# Tuning a nanobody against a Roseobacter response regulator

The target is a response regulator from an unclassified Roseobacter, possibly a single domain of it.

Target sequence: MSISVLIVDDNEMDRYLLRRNLAKCSFEIATFEVADGQSAIEYFEERNLRSQREPDRYPPLIIFLDINMPRVDGFEFLERFNEIRAANELESTVIVMFTSSPRQEDKDRSQQWSFVKDFIIKGEFSSEDLNRIILNLGA

Starting nanobody binder, numbered sequentially along the chain: QVQLQESGGGLVQPGGSLRLSCAASGSISGIDGRGWYRQPPGKQREWVATIFIDGKILYADSVKGRFAISRDNAKNTVYLQMNDLKPEDTAVYYCNAYRGSRASWGQGTQVTVSS

Computed backbone of the complex, before any changes:
Amino acid sequence: MSISVLIVDDNEMDRYLLRRNLAKCSFEIATFEVADGQSAIEYFEERNLRSQREPDRYPPLIIFLDINMPRVDGFEFLERFNEIRAANELESTVIVMFTSSPRQEDKDRSQQWSFVKDFIIKGEFSSEDLNRIILNLGA
Amino acid sequence: QVQLQESGGGLVQPGGSLRLSCAASGSISGIDGRGWYRQPPGKQREWVATIFIDGKILYADSVKGRFAISRDNAKNTVYLQMNDLKPEDTAVYYCNAYRGSRASWGQGTQVTVSS
């Protein structure tokens, strides 16, 4: 019933805005938030525990992923996620990049991974945009 | 379109205080968040503080405890009280308004913290 979403972004305001707009979507959305790529890796390292405690929420369908984060940045996370996808049955989990100002270089680099499906520019999206993205990913 | 006008910037010594104001006019309906960003010299614009229509307030870690955002709904004005200013706070300060996740911006006001 609900769609599970992981938000990976080091900026509390950006996470809050995304959560507010997800709440306006026509879908029931369950969100989990982490502040950097390392915490996101640890989230997936806890998969047995999360699968047992929160089977309706794990694994997330969508990861909204920021690029600029401490410790493990967005591109490092993409590399690490790519390594763990097949071994951990995460092929249904996709990534939507969630960026402040997309440089073409960053877009080109992120498109090297087939599980990166879309981009959202912070400050330039709406709940209608999120609805459309989620529908396209669920179809 | 909402129109946003900043005021209150200037030159101040380290440790000093300034209060910025952001008056809103024009199309205000549907705005559910008002806030402040800043752009230090040669750097990208960075978030400072936001106040939402329901009263929720968020601050960047770098300003927590030193800056306070507030609003006067009768004047459609948002304020940023900046205390214990440091040279690192030198920037052009922009107010903004969110309608959902879409942002509108003011023209900016310069804050310079220097001896």

All structures and binding effects described here are predicted by computation, and none is measured.

## CDR3, CDR2 and the surface around target M13

Q: The first trial puts Y98K into the binder's CDR3. How does it compare with the starting design, our initial baseline?

A: It ranks far worse. Binder Y98 rests against target M13 and L17, two nonpolar residues on a helix. With lysine, the binder cannot be placed reliably, so there are no new contacts to read. A flexible, charged side chain is probably a poor substitute for a ring on this patch.

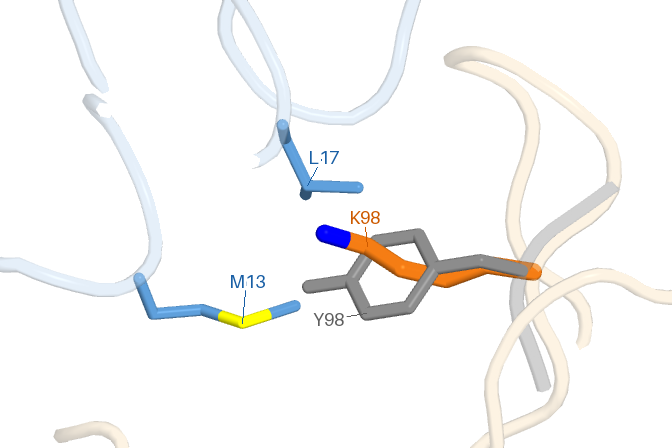
Y98K, laid onto the earlier design's pose, with the old side chain gray, the new one orange and target M13 and L17 blue. The close-ups each come from a single predicted structure, whose polar contacts are dashed; some don't hold up in repeat predictions, and the text doesn't count them.

Q: What happens when L58I exchanges a CDR2 leucine for its isomer?

A: Predicted binding is weaker. Isoleucine meets target M13 and Y16 just as leucine does, but binder D32 loses its salt bridge to target R20, and binder A103 loses its backbone hydrogen bond to target G123. Branching closer to the backbone may shift how the whole binder sits.

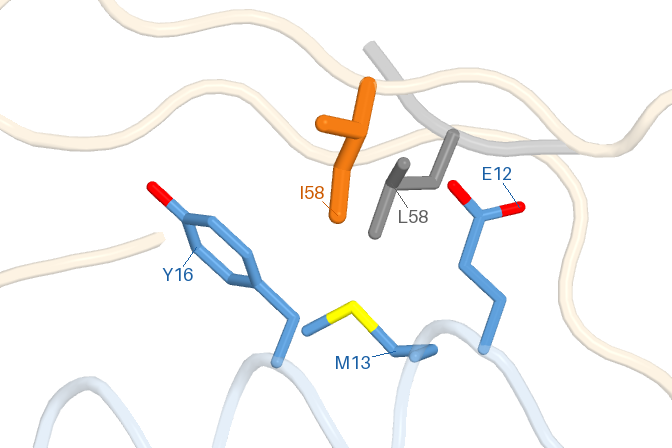
L58I with target E12, M13 and Y16.

Q: A103M lengthens a side chain in CDR3. What is the effect?

A: The predicted effect is negative. Alanine makes a main-chain hydrogen bond with target G123, whereas methionine only grazes that residue. The salt bridge from binder D54 to target R20 also disappears. The extra bulk may keep the two backbones from pairing.

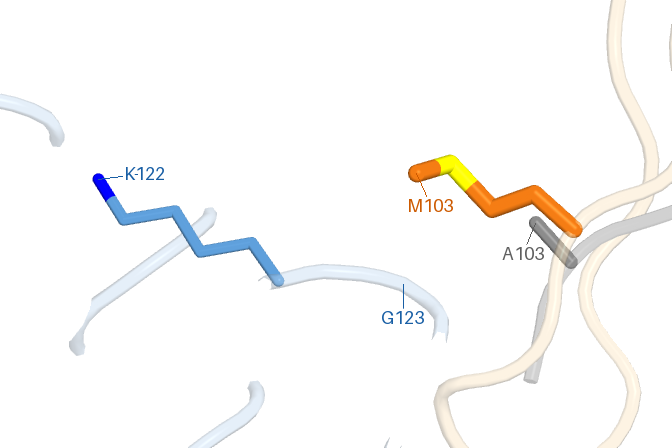
A103M with target K122 and G123.

## Target R20 and the loop around target F125

Q: This trial combines I53D in CDR2 with S101T in CDR3. How does the pair fare?

A: It ranks better, and both mutations enter the baseline. Binder I53 has no lasting contact, while D53 forms a salt bridge with the positively charged target R20. Binder S101 hydrogen-bonds to target N21 and leans on F125; threonine leans on both and hydrogen-bonds to the target backbone at G123 and F125. Binder D54 also gains a hydrogen bond to target Y16. Either mutation could be responsible, since neither is tried alone.

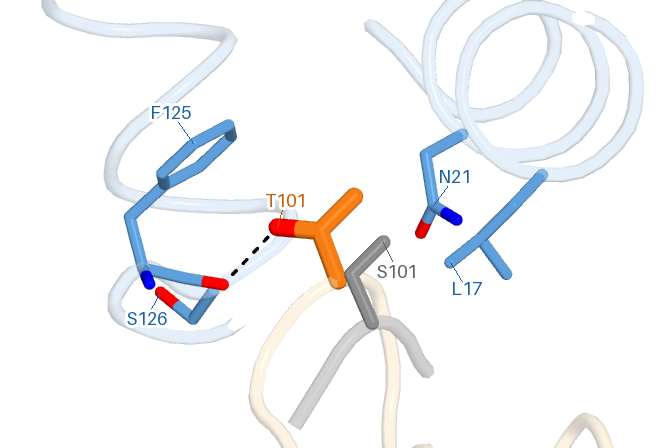
S101T with target L17, N21, F125 and S126.

Q: What does a large aromatic side chain do at the same CDR3 position, in T101F?

A: It ranks about level with the baseline, so threonine stays. The ring reaches target L17, L18, F98 and L130 as well as N21 and F125, and the main chain bonds to target G123 and F125. The contacts do not explain why this wider packing brings no gain.

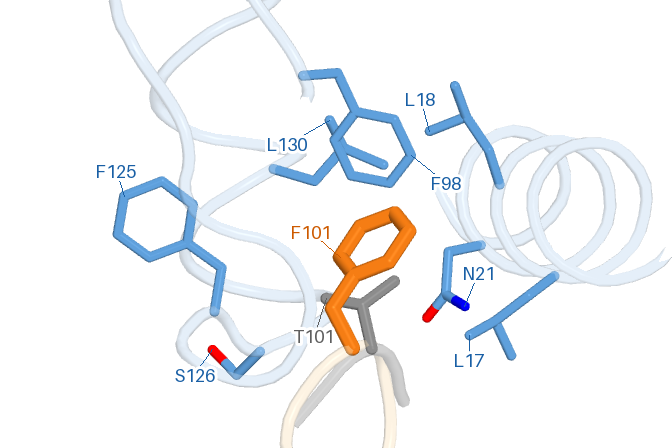
T101F with target L17, L18, N21, F98, F125, S126 and L130.

## The helix face at target M13, Y16 and L17

Q: F52Y adds a hydroxyl to a ring in CDR2. How does the design respond?

A: It scores far below the baseline. Binder F52 lies against target M13, Y16 and R20. Tyrosine keeps Y16 and R20 and adds L17, but trades its packing against M13 for a hydrogen bond to that residue's backbone. Binder L58 also loses touch with target Y16. Making room for the hydroxyl may disturb a close nonpolar fit.

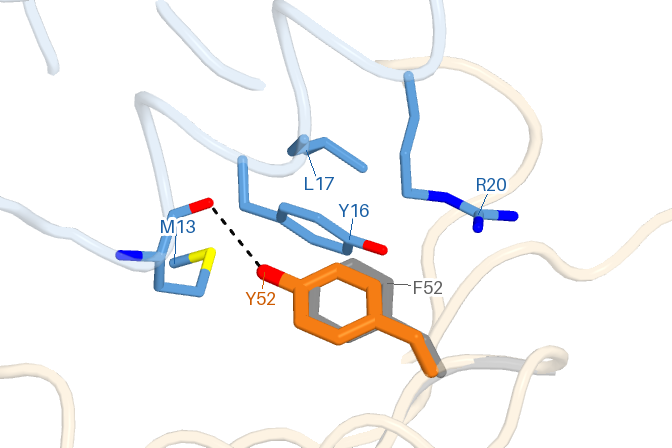
F52Y with target M13, Y16, L17 and R20.

Q: Y98F removes a hydroxyl from a ring in CDR3. What follows?

A: Predicted binding is much weaker. Tyrosine covers target M13 and L17, while phenylalanine only brushes L17. Binder T101 gains contact with target G123 but leaves N21, and binder R102 loses both its backbone bond and its packing with target F125. The hydroxyl may help position CDR3, although it has no evident hydrogen-bond partner on the target.

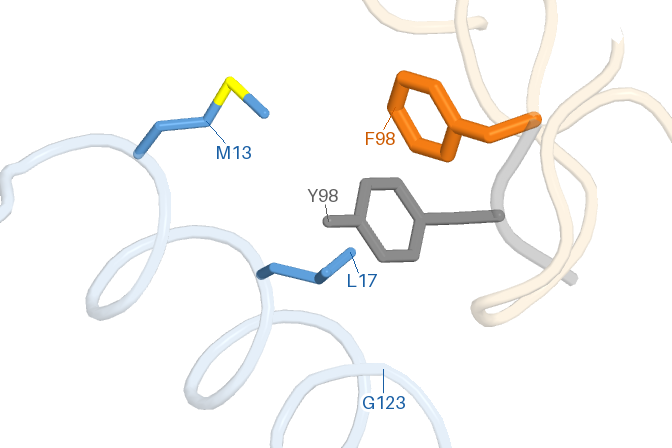
Y98F with target M13, L17 and G123.

Q: Where does L58V, a shorter side chain in CDR2, rank?

A: It ranks far worse. In the baseline, binder L58 spans target E12, M13 and Y16; with valine, no dependable binding arrangement emerges. Valine and isoleucine both branch next to the backbone, which suggests that leucine's shape matters here beyond its being nonpolar.

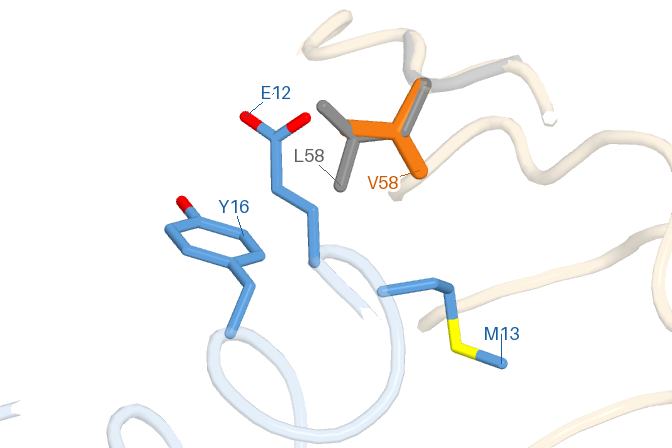
L58V, laid onto the earlier design's pose, with target E12, M13 and Y16.

Q: Y98I replaces the CDR3 tyrosine with a branched, nonpolar residue. What is predicted?

A: The mutation is predicted to weaken binding. Isoleucine gives up target M13 and hardly reaches L17. Binder T50 also leaves target M13, binder T101 leaves target N21, and binder R102 loses its backbone bond to target F125. A new salt bridge between binder K64 and target E12 apparently cannot compensate.

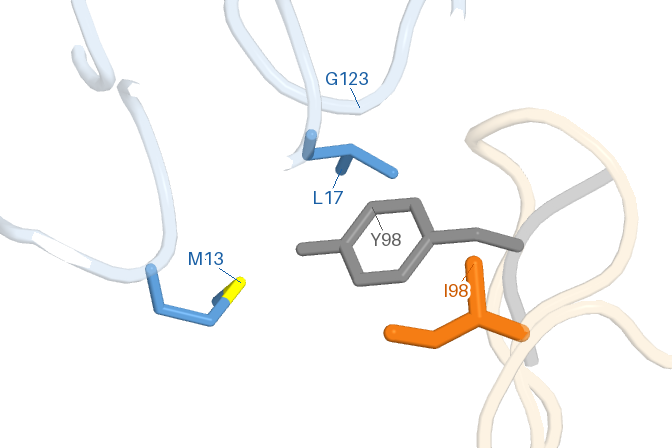
Y98I with target M13, L17 and G123.

## CDR1 and CDR3 along the target helix

Q: D32E lengthens an acidic side chain in CDR1 by one carbon. How does it compare?

A: It scores above the baseline and is carried forward. Glutamate keeps the salt bridges that aspartate makes with target R20 and K24, and adds a hydrogen bond to target N21. The longer reach probably lets the same charge settle more comfortably against this basic stretch of helix.

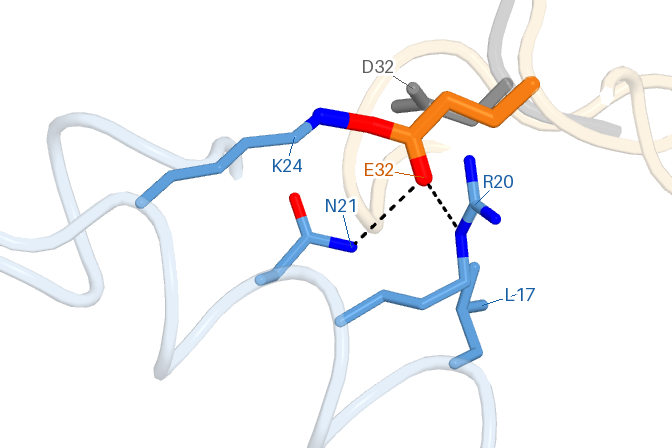
D32E with target L17, R20, N21 and K24.

Q: With binder E32 in place, what does Y98L do in CDR3?

A: The predicted effect is strongly negative. Leucine makes only glancing contact with target M13 and none with L17. Binder K64 again pairs with target E12, but binder T101 leaves target N21 and binder R102 loses its hold on target F125. Phenylalanine, isoleucine and leucine all loosen these neighbours, suggesting that tyrosine braces the loop.

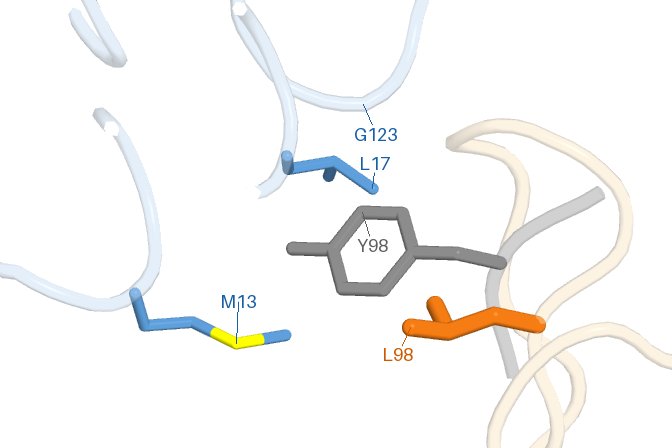
Y98L with target M13, L17 and G123.

## CDR3 near target S126 and S127

Q: G100F puts a ring where CDR3 has a glycine. What is the result?

A: The design scores far below the baseline. Glycine sits just within reach of target L17, N21 and S127, and phenylalanine merely skims F125 and S126. Binder E32 loses its salt bridge to target R20, and binder R102 loses its bond and packing with target F125. Glycine may be allowing a loop shape that a side chain obstructs.

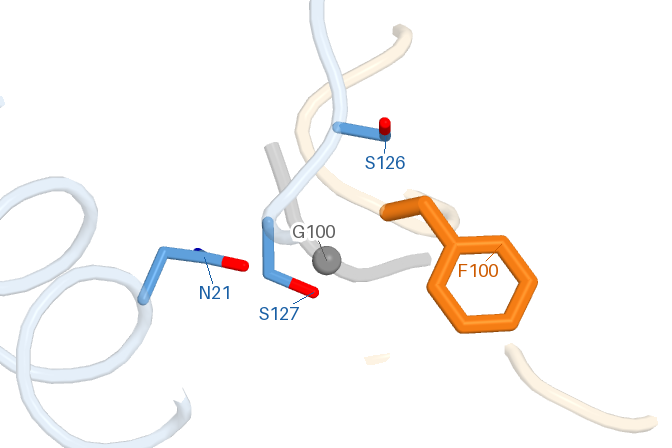
G100F with target N21, S126 and S127.

Q: How do D54L in CDR2 and G100N in CDR3 perform together?

A: They are predicted to weaken binding greatly. Asparagine contacts target S126 and hydrogen-bonds to S127 and E128, but leucine forfeits aspartate's hydrogen bond to target Y16 and salt bridge to R20. Target R20 also loses its salt bridge with binder E32 and its packing with binder F52, and binder R102 loses its backbone bond to target F125. Disruption around R20 is a plausible cause, though the two mutations' effects cannot be separated.

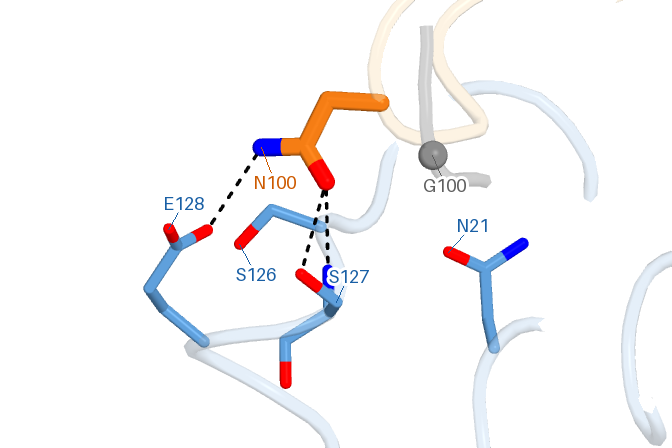
G100N with target N21, S126, S127 and E128.

## CDR2 on the helix and CDR3 on the loop

Q: F52L swaps the CDR2 ring for an aliphatic side chain. How does it rank?

A: It ranks far worse. The baseline's ring fits against target M13, Y16 and R20, whereas the leucine variant has no trustworthy placement. Nonpolar character alone seems insufficient, and the broad, flat shape of phenylalanine may be what this site needs.

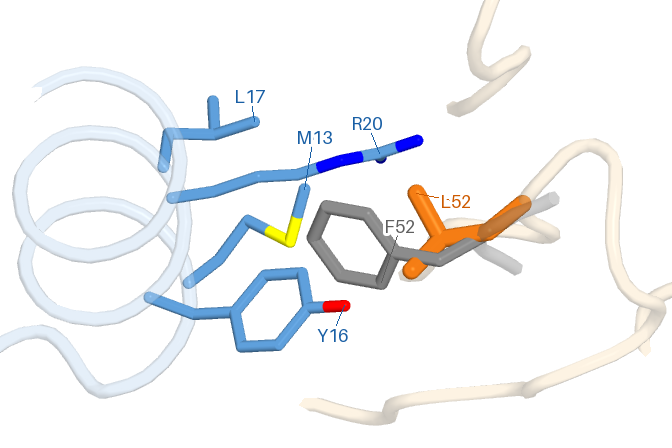
F52L with target M13, Y16, L17 and R20.

Q: What comes of pairing F52V with K56I, both in CDR2?

A: Predicted binding is far weaker. Binder F52 and K56 both lie against target Y16 in the baseline, and after the mutations the complex is too uncertain to interpret. Loss of the ring could be enough, given F52L, so the role of K56I remains unknown.

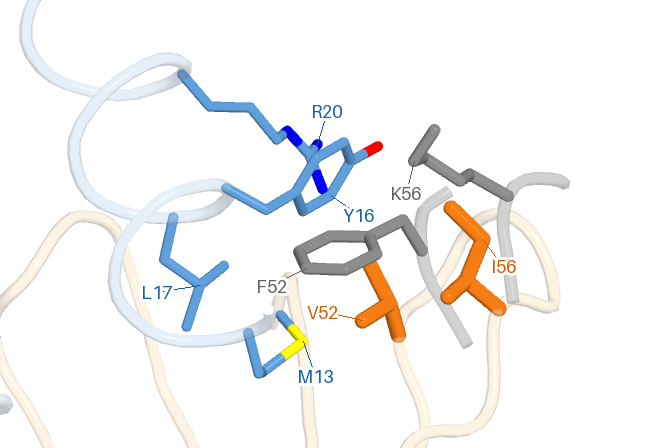
F52V and K56I with target M13, Y16, L17 and R20.

Q: T101G removes a side chain from CDR3. What is the effect?

A: The mutation is predicted to strengthen binding, and it joins the baseline. Threonine's packing against target N21 and F125 goes, but glycine pairs its main chain with that of target G123, E124 and F125. Binder E32 also gains contact with target L17. Together with the neutral T101F, this suggests that backbone pairing matters more here than side-chain bulk.

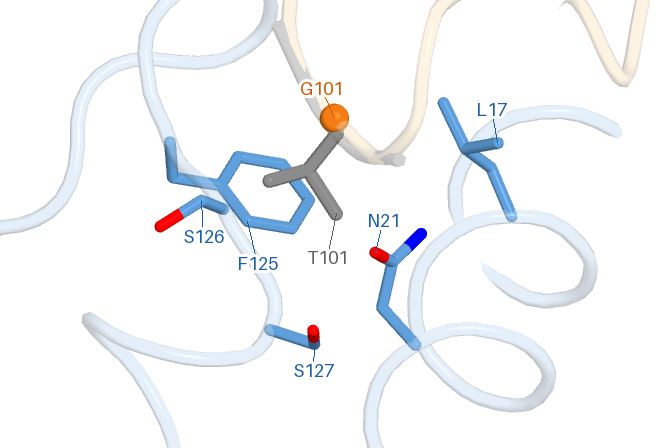
T101G with target L17, N21, F125, S126 and S127.

Q: F52G removes a side chain from CDR2. What is the effect?

A: The design scores far below the baseline. Of the ring's contacts with target M13, Y16 and R20, only a faint touch on Y16 remains. Binder D54 now rests on target Y16, but binder E32 loses its packing with target L17 and R20 and its salt bridge to R20. The ring probably both fills this site and steadies the contacts nearby.

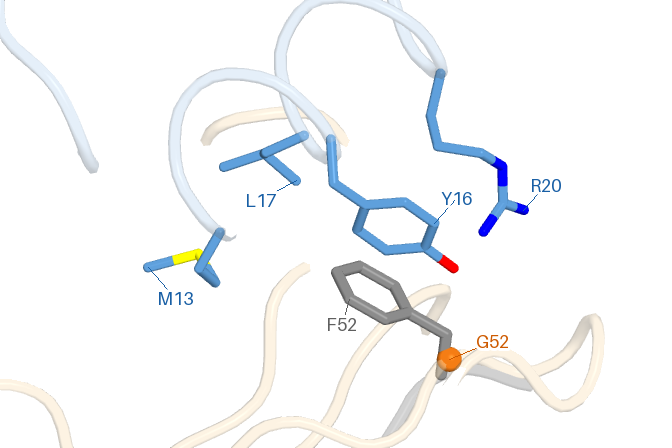
F52G with target M13, Y16, L17 and R20.

## The whole interface

The best design carries D32E, I53D and S101G, the last reached by way of threonine. It ranks far better than the start, and its interface is predicted with confidence.

Final sequence: QVQLQESGGGLVQPGGSLRLSCAASGSISGIEGRGWYRQPPGKQREWVATIFDDGKILYADSVKGRFAISRDNAKNTVYLQMNDLKPEDTAVYYCNAYRGGRASWGQGTQVTVSS

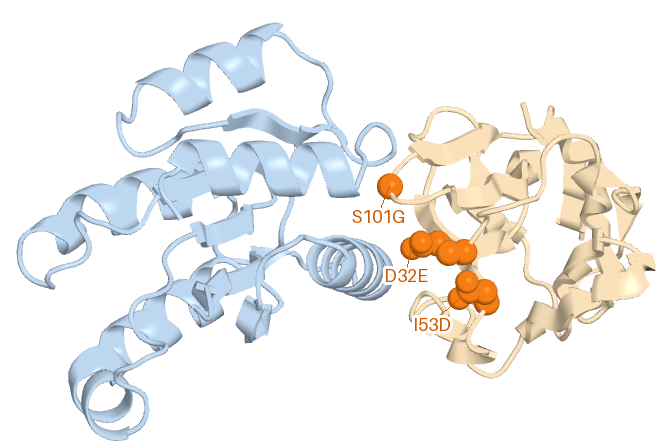
The final complex, with the target pale blue, the binder pale orange and the side chains that differ from the start as orange spheres.

On the helix face formed by target M13, Y16 and L17, the predictions favor specific shapes: phenylalanine at binder position 52, leucine at 58 and tyrosine at 98. Binder W47, T50 and K56 complete this packing. Every replacement tried at 52, 58 or 98 ranks worse, even an isomer or a change of one hydroxyl.

Around target R20 and K24, they favor acidic side chains. Binder E32 bridges to both and ranks better than aspartate, while binder D53 and D54 also pair with target R20, though neither is tested in isolation.

Along the target loop from G123 to F125, they favor a CDR3 that can pair backbone with backbone. That means glycine at binder positions 100 and 101 and alanine at 103, with binder R102 holding target F125 and forming a salt bridge to D129. They argue against adding bulk at 100 or 103, and against gaining a local contact at the cost of those around target M13, R20 and F125.